The target is an insertion element IS402-like domain-containing protein from bacteria.

Target sequence: MTRKAYDTDLTDQEWAHLESYFSKHRTYKWSKRELVNATLYITKTGCQWRMLPHDFPPYPTVWSFFRRAKESGLWDTILTELVKKSD

Starting nanobody, numbered sequentially along its chain: QVQLQESGGGLVQAGGSLRLSCAASGQTSSIFLMGWFRQAPGKEREFVALITSNLGTTYYADSVQGRFTISRDNAETTVYLQMNSLKPEDTAVYYCAAKDRNSTKRIFDLDYWGQGTQVTVSS

Predicted structure:
């Protein structure tokens, strides 16, 4: 079953710009694109992590992804790429 | 709906500091993202820094990381950019920008823009 589309979901073009920044050596249990989508959803809506819709990856997983991505600089890179497009 | 007014620009020597302010007025309750962009003559406008109102998370372009700090007041109506260790390459018009939660544009296609404040860093 296809999940509901949110206006914060990455487009295919946006994902294509981001895909190469993710490690190819790591096997992810959850879609990298979906982890980003969930983080963008929270960024826009301001909902508490526990209120993340259940059609995204589990919120503890998304929270862990965001913290690691922010620590490593990955998230700043993601935001920079998305902002370049909106210029 | 929302007006943004920058202030604090000016002329400063390399190695110096400036603090920019951006005051938001109007219907600001739906603003969830504010930040700074800059444009040097003959160049494309580039991202400098952003801050989210909900997560309080700050984001910086690589070129300013560690030198610039974005912050906001408790009422979230004013956003600041503390610019330290300024370089001639930082010379540009600095624009404040904001994103409305109710916008139909893409999430990082900002909705409101200030008129800009000039920052000039002499060598």
């Amino acid at each position: 079953m296809t999940r509901k589309a949110y206006d914060t979901d990455l487009t295919d073009q946006e994902w294509a710009h981001l895909e190469s920044y993710f490690s190819k050596h790591r096997t992810y249990k959850w879609s990298k694109r979906e982890l980003v989508n969930a983080t963008l959803y929270i960024t826009k809506t301001g909902c508490q992590w526990r209120m993340l819709p259940h059609d995204f990856p589990p919120y503890p997983t998304v929270w862990s992804f965001f913290r690691r991505a922010k620590e490593s600089g990955l998230w700043d890179t993601i935001l920079t790429e998305l902002v370049k497009k909106s210029d | 709906q929302v007006q943004l007014q920058e202030s604090g620009g000016g002329l400063v020597q390399a190695g110096g500091s400036l603090r920019l302010s951006c005051a938001a007025s109007g219907q600001t309750s739906s603003i969830f993202l504010m930040g700074w962009f800059r444009q040097a003559p003959g160049k494309e406008r580039e991202f400098v820094a952003l801050i989210t109102s909900n997560l309080g998370t700050t984001y910086y372009a690589d070129s300013v990381q560690g030198r610039f700090t974005i912050s906001r007041d408790n009422a979230e109506t004013t956003v600041y950019l503390q610019m330290n260790s300024l370089k001639p390459e930082d010379t540009a018009v600095y624009y404040c920008a904001a994103k409305d939660r109710n916008s139909t544009k893409r999430i990082f296609d900002l909705d409101y823009w200030g008129q800009g404040t000039q920052v000039t860093v002499s060598s």

All structures and binding outcomes here come from computation, and none is measured.

## Round 1: positions 106 and 107

Following R to T at position 106 and I to L at position 107, predicted binding is severely impaired. In the starting design, our first template, CDR3 residue R106 forms a salt bridge with target E14 and hydrogen bonds to the backbone of target D7 and D9. I107 only grazes the target. Threonine is short and uncharged, so it probably cannot replace those links, but the variant has no reliable pose to inspect.

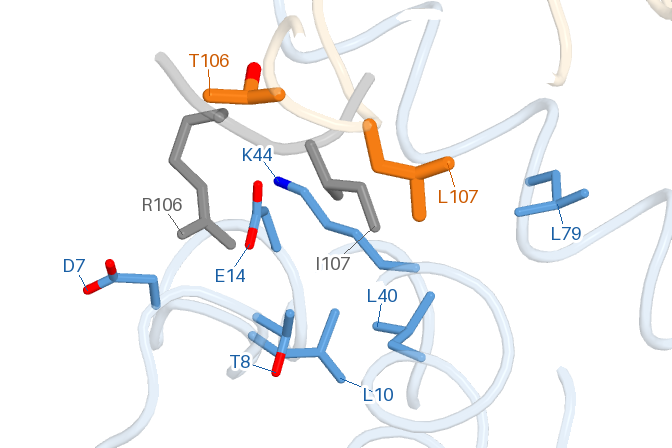
R106T and I107L near target D7, E14, L40 and K44, with old side chains gray, new ones orange and target residues blue. Dashes in these pictures mark polar contacts in a single prediction; the description keeps to bonds found in a majority of the models.

## Round 2: positions 50 and 106

On this prediction, L to A at position 50 with R to T at position 106 would make binding much weaker. L50, in CDR2, lightly touches target L79 and V83, and alanine offers less hydrophobic surface. No trustworthy complex emerges. Sharing T106 with round 1 casts suspicion on that mutation without isolating it.

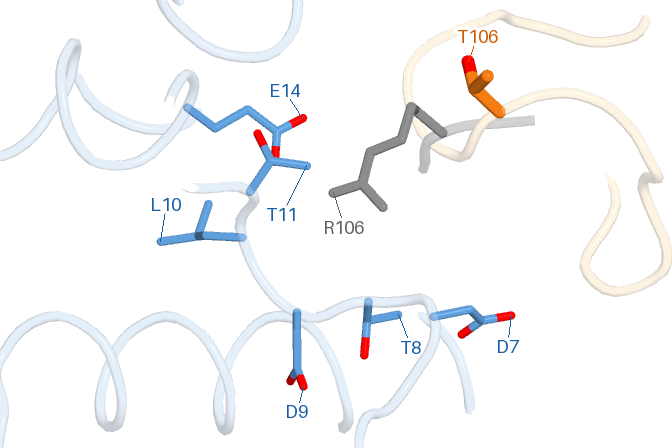
R106T laid onto the template's pose, near target D7, D9 and E14.

## Round 3: positions 32 and 55

With F to V at position 32 and L to S at position 55, predicted association is strongly disfavored relative to the template. F32, in CDR1, rests against target T43 and K44, while L55, in CDR2, brushes target I42, T43 and W49. Both replacements remove nonpolar bulk, a plausible cost, though the model cannot place this variant dependably.

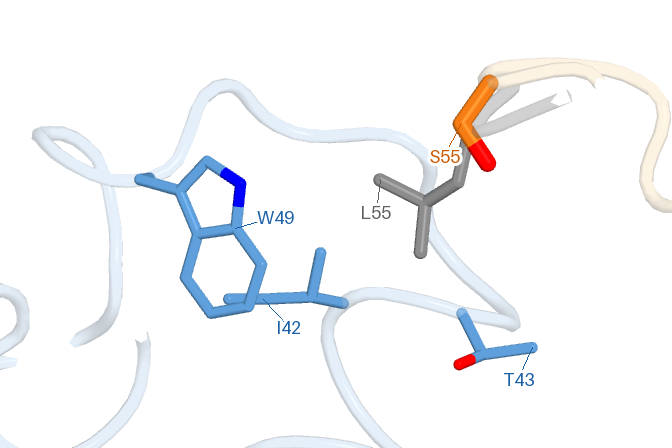
L55S laid onto the template's pose, near target I42, T43 and W49.

## Round 4: positions 54, 55 and 103

For N to F at position 54, L to Q at position 55 and S to D at position 103, expected affinity is badly compromised. Binder N54 lies against target G46, where a ring may not fit. Q55 makes a nonpolar contact polar, and D103 adds charge where serine skims target K44. Without a credible pose, these effects cannot be separated.

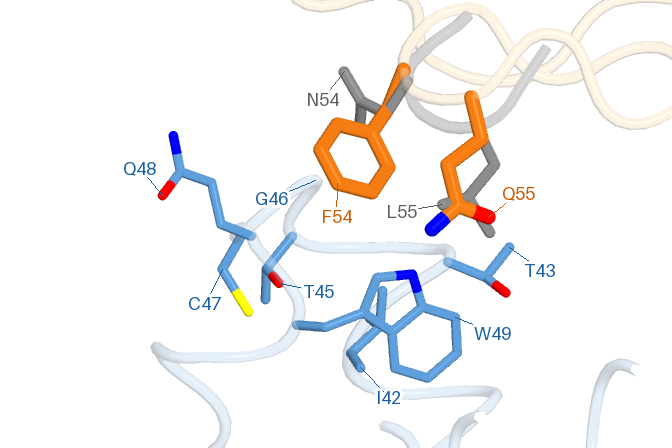
N54F and L55Q laid onto the template's pose, near target I42, T43, G46 and W49.

## Round 5: positions 55, 101 and 108

With L to V at position 55, R to Y at position 101 and F to L at position 108, the binder is predicted to bind far more weakly. In CDR3, R101 hydrogen bonds to the backbone of target K44, and F108 covers a hydrophobic patch of target L40, L79, L82 and V83. Disturbing either could matter, as could shortening L55, but the variant's placement is uncertain.

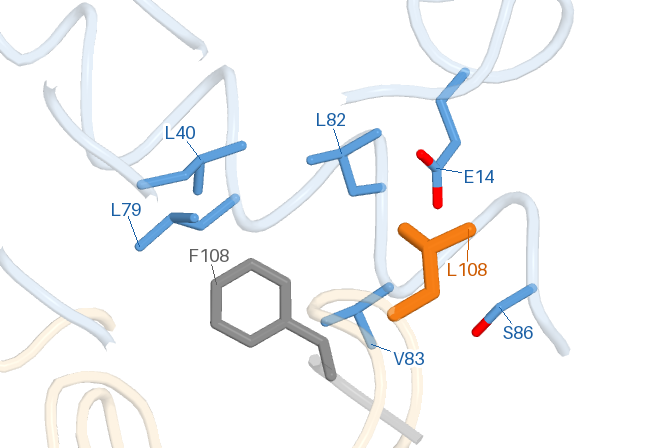
F108L with target L40, L79, L82 and V83.

## Round 6: positions 53 and 107

Following S to L at position 53 and I to L at position 107, the modelled complex shows improved binding. Neither residue at binder position 53 makes steady contact. L107, however, settles against target L40 and K44, which isoleucine only grazes, perhaps because leucine branches farther from the backbone. Binder Y60 gains a backbone hydrogen bond to target D76, while F32 leaves target T43. Both mutations enter the template.

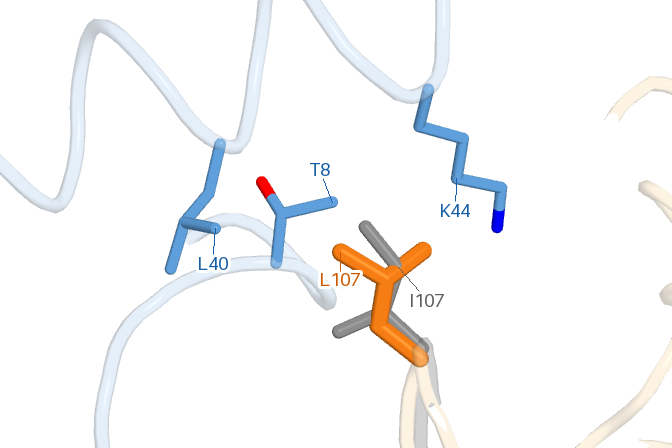
I107L with target T8, L40 and K44.

## Round 7: position 106

On this prediction, R to Y at position 106 would make binding much weaker, so the template stands. Tyrosine cannot reproduce arginine's salt bridge with target E14, and no convincing pose is found. This template appears to depend on the arginine's links to target D7, D9 and E14.

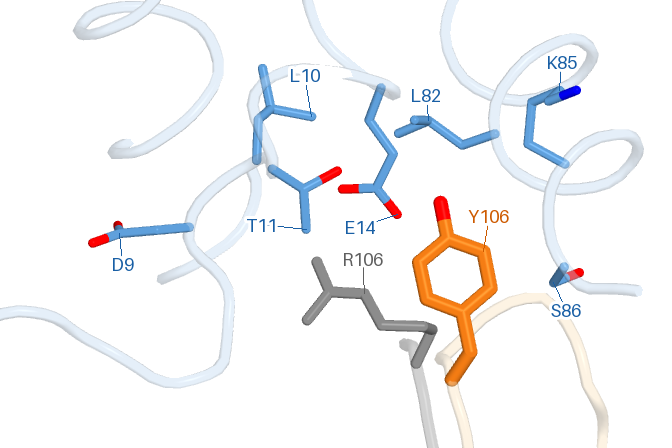
R106Y laid onto the template's pose, near target D9, E14 and S86.

## Round 8: positions 32, 52 and 109

With F to Y at position 32, T to N at position 52 and D to S at position 109, predicted association is favored over the template. Y32 keeps the ring against target K44. N52, in CDR2, turns a faint contact with target T43 into a hydrogen bond to its backbone, a natural job for an amide. S109 loosens contact with target S86, and binder F108 loses its backbone bond there.

Binder L55 and R101 also gain packing on target I42 and K44, respectively. A closer fit along this stretch may explain the gain, and the mutations are carried forward together.

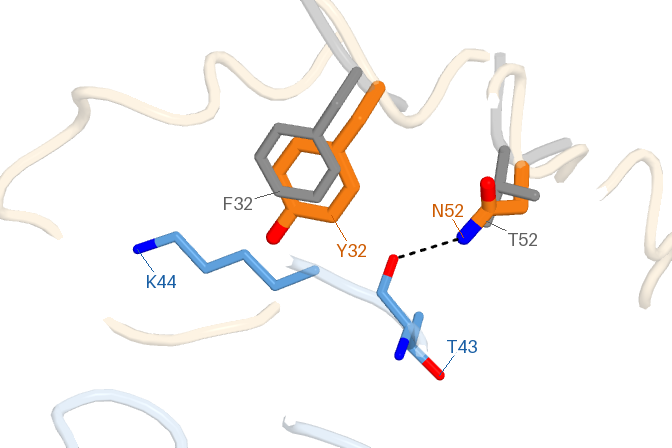
F32Y and T52N with target T43 and K44.

## Round 9: positions 50 and 108

For L to S at position 50 and F to H at position 108, expected affinity is severely compromised. Binder L50 now presses on target L79, part of the patch under F108. Both replacements offer polar groups to a greasy surface, a likely mismatch, although there is no dependable structure to confirm it.

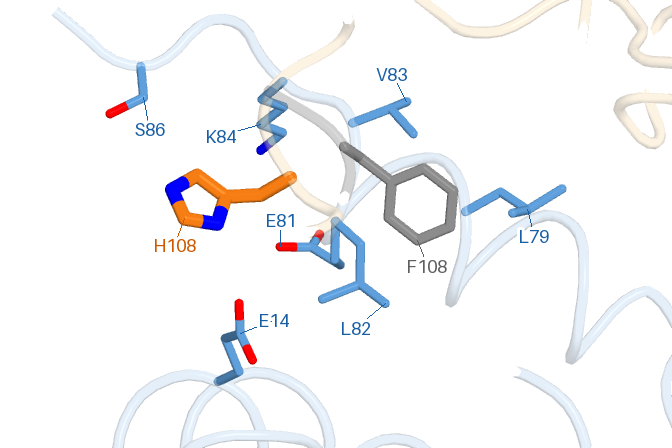
F108H with target L79, L82 and V83.

## Round 10: positions 57 and 108

With T to I at position 57 and F to I at position 108, the binder is predicted to bind far more weakly. CDR2 position 57 trades target K70 for F66. I108 keeps target L79, L82 and V83 but loses L40, and binder F47 leaves target L79. Binder Y32 and N54 gain contacts around target T43 to G46. Losing the broad ring may hurt, but these mixed changes do not fully explain so large a drop.

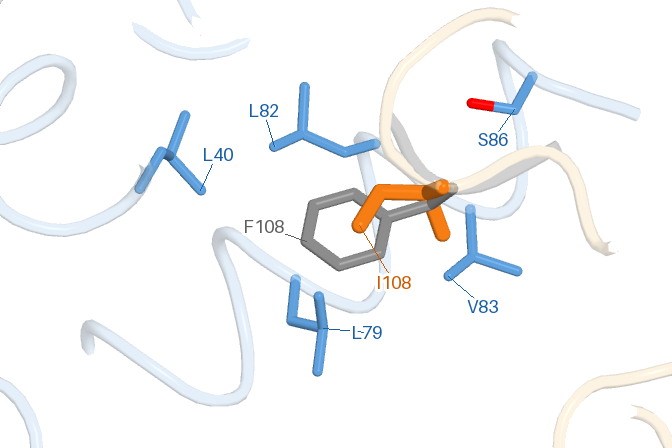
F108I with target L40, L79, L82 and V83.

## Round 11: position 106

Following R to Y at position 106, now on the round 8 template, predicted binding improves. Arginine's links to target D7, D9 and E14 give way to a ring lying against target E14, H17 and S86, with a hydrogen bond to H17. Binder N54 gains hydrogen bonds to the backbone of target T43 and K44 and packs against G46, while F108 leaves target L40.

Compare round 7: the same mutation has the opposite outcome. The round 8 mutations may steady the binder enough to let CDR3 rearrange. Y106 joins the template.

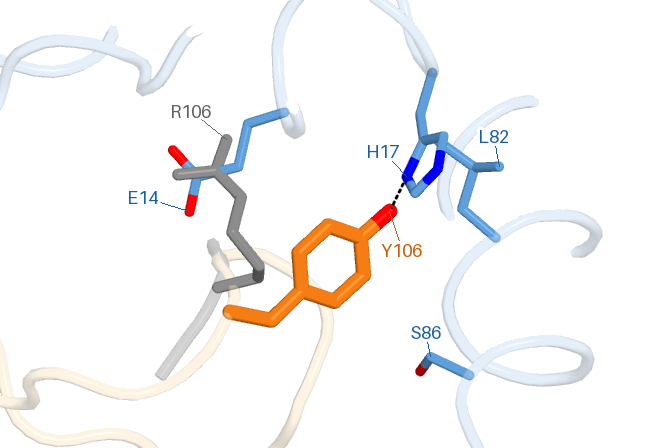
R106Y with target E14, H17 and S86, the old binder laid onto the new pose.

## Round 12: position 110

On this prediction, L to F at position 110 would make binding about the same. This CDR3 leucine only brushes target V83, and the ring finds no steady partner. Binder Y32 regains target T43 without evident benefit, and the template keeps L110.

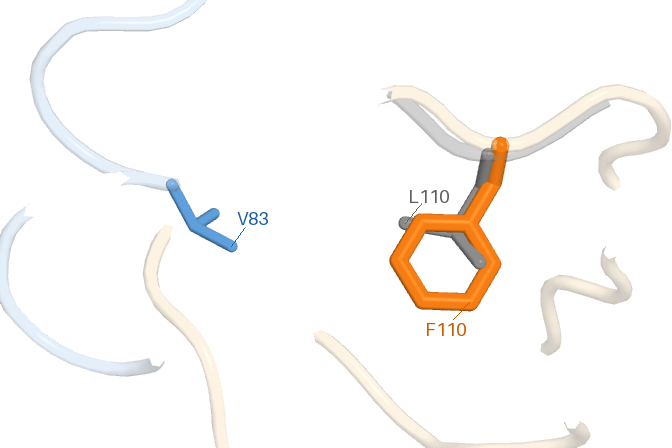
L110F beside target V83.

## Round 13: positions 54, 101 and 109

With N to S at position 54, R to D at position 101 and S to N at position 109, predicted association is strongly disfavored. Binder N54 and R101 both hydrogen bond to the target backbone around K44. Serine has less reach, and aspartate cannot donate arginine's hydrogen bond. S109 only skims target S86, so it seems a lesser suspect, but the variant lacks a reliable pose.

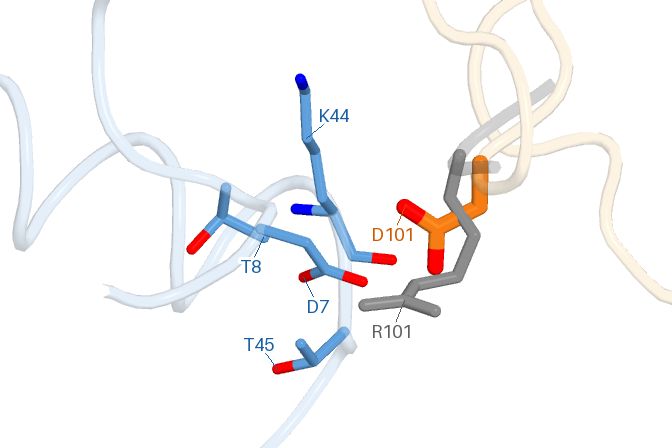
R101D laid onto the template's pose, near target D7 and K44.

## Round 14: positions 102 and 110

For N to Y at position 102 and L to F at position 110, expected affinity is improved. Y102, in CDR3, just reaches target D7, where asparagine has no steady contact. F110 now packs against target V83, and Y32 again meets target T43. Since F110 alone is neutral in round 12, the gain appears to need Y102, perhaps through a change in loop shape. Both enter the template.

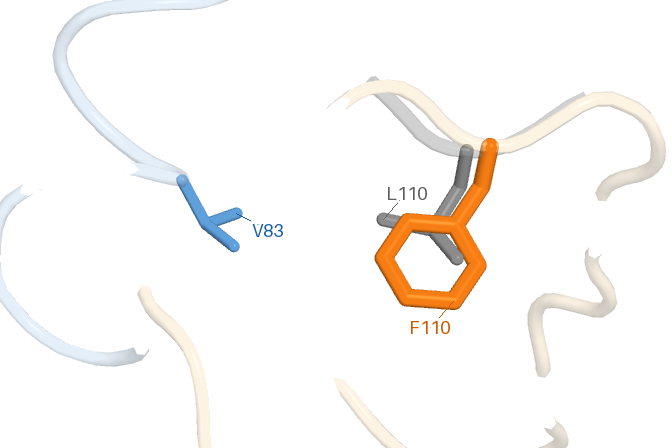
L110F with target V83.

## Round 15: position 106

With Y to R at position 106, the binder is predicted to bind more weakly than the template. Arginine recovers its links to target D7, D9 and E14 but gives up H17 and S86. Binder N54 loses its hold on target T43, K44 and G46, although R101 and L55 gain contacts there. A restored salt bridge apparently does not repay these losses.

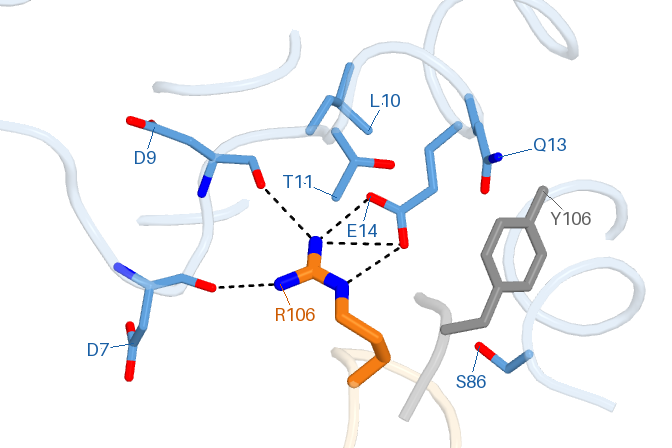
Y106R with target D7, D9, E14 and S86.

## Round 16: position 106

Following Y to N at position 106, predicted binding is essentially unchanged. N106 keeps only target E14, while binder F108 shifts toward target E14 and H17 and away from I78 and L79. That shift may compensate for the missing ring, so tyrosine does not seem essential. The template keeps Y106.

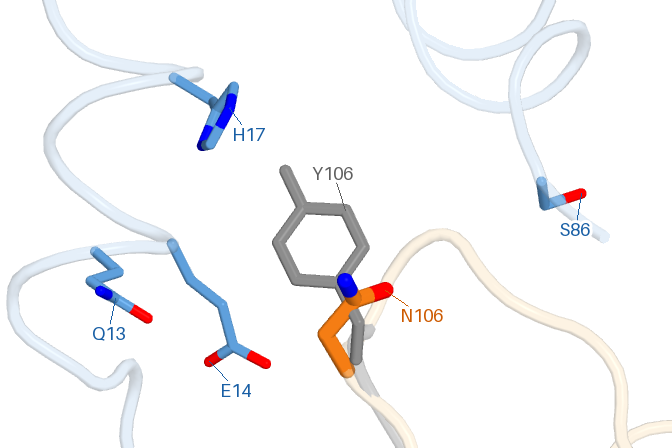
Y106N with target E14, H17 and S86.

## Round 17: positions 102 and 106

On this prediction, Y to M at position 102 with Y to L at position 106 would make binding weaker. M102 loses the light touch on target D7. L106 contacts target Q13 instead of E14, H17 and S86, and its side chain cannot hydrogen bond. Either mutation could be responsible.

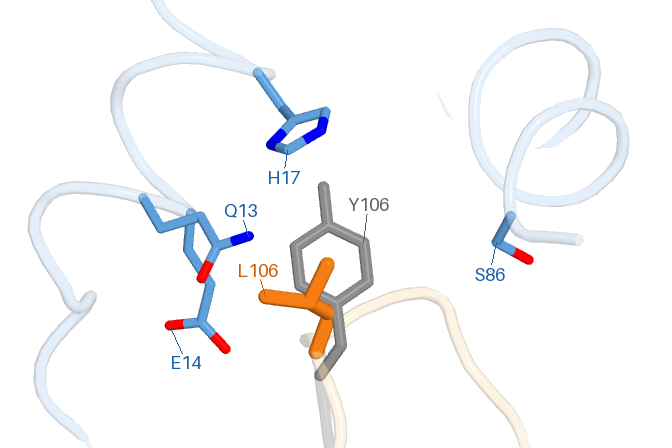
Y106L with target Q13, E14, H17 and S86.

## What this target wants

The best design is the round 14 template, confidently modelled and predicted to bind far better than the start. It carries Y32, N52, L53, Y102, Y106, L107, S109 and F110.

Final sequence: QVQLQESGGGLVQAGGSLRLSCAASGQTSSIYLMGWFRQAPGKEREFVALINLNLGTTYYADSVQGRFTISRDNAETTVYLQMNSLKPEDTAVYYCAAKDRYSTKYLFSFDYWGQGTQVTVSS

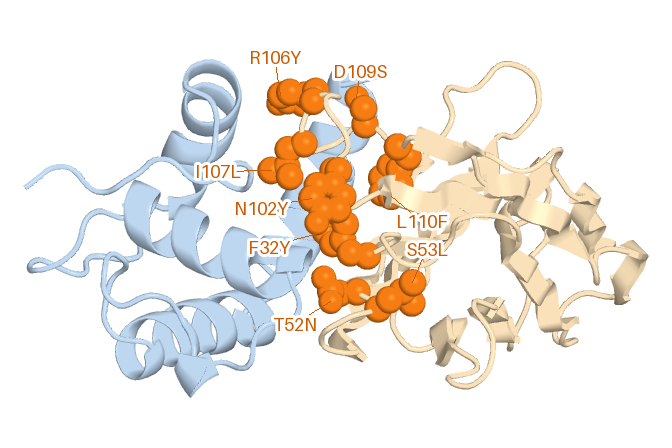
The final complex, with the target pale blue, the binder pale orange and side chains that differ from the start as orange spheres.

The predictions favor hydrophobic cover for the target's helical patch around L79, L82 and V83. Binder F108 is central, supported by F37, F47, L50 and F110, with L107 on target L40. Binder T58, Y59 and Y60 extend the interface to target K70, W75 and D76.

Along target I42 to G46, they favor amides at binder positions 52 and 54 to hydrogen bond with the backbone, an aromatic ring at 32 and leucine at 55. Binder R101 packs against target K44 and forms a salt bridge with D7.

Near target E14 and H17, the preference depends on context. Binder position 106 favors arginine in the early templates, but tyrosine or asparagine in the final one, where Y102 also seems to help.

The predictions argue against smaller or more polar residues at binder positions 32, 50, 55 and 108, and against replacing N54 or R101. Those warnings all come from combined mutations, so they are less certain for any single position.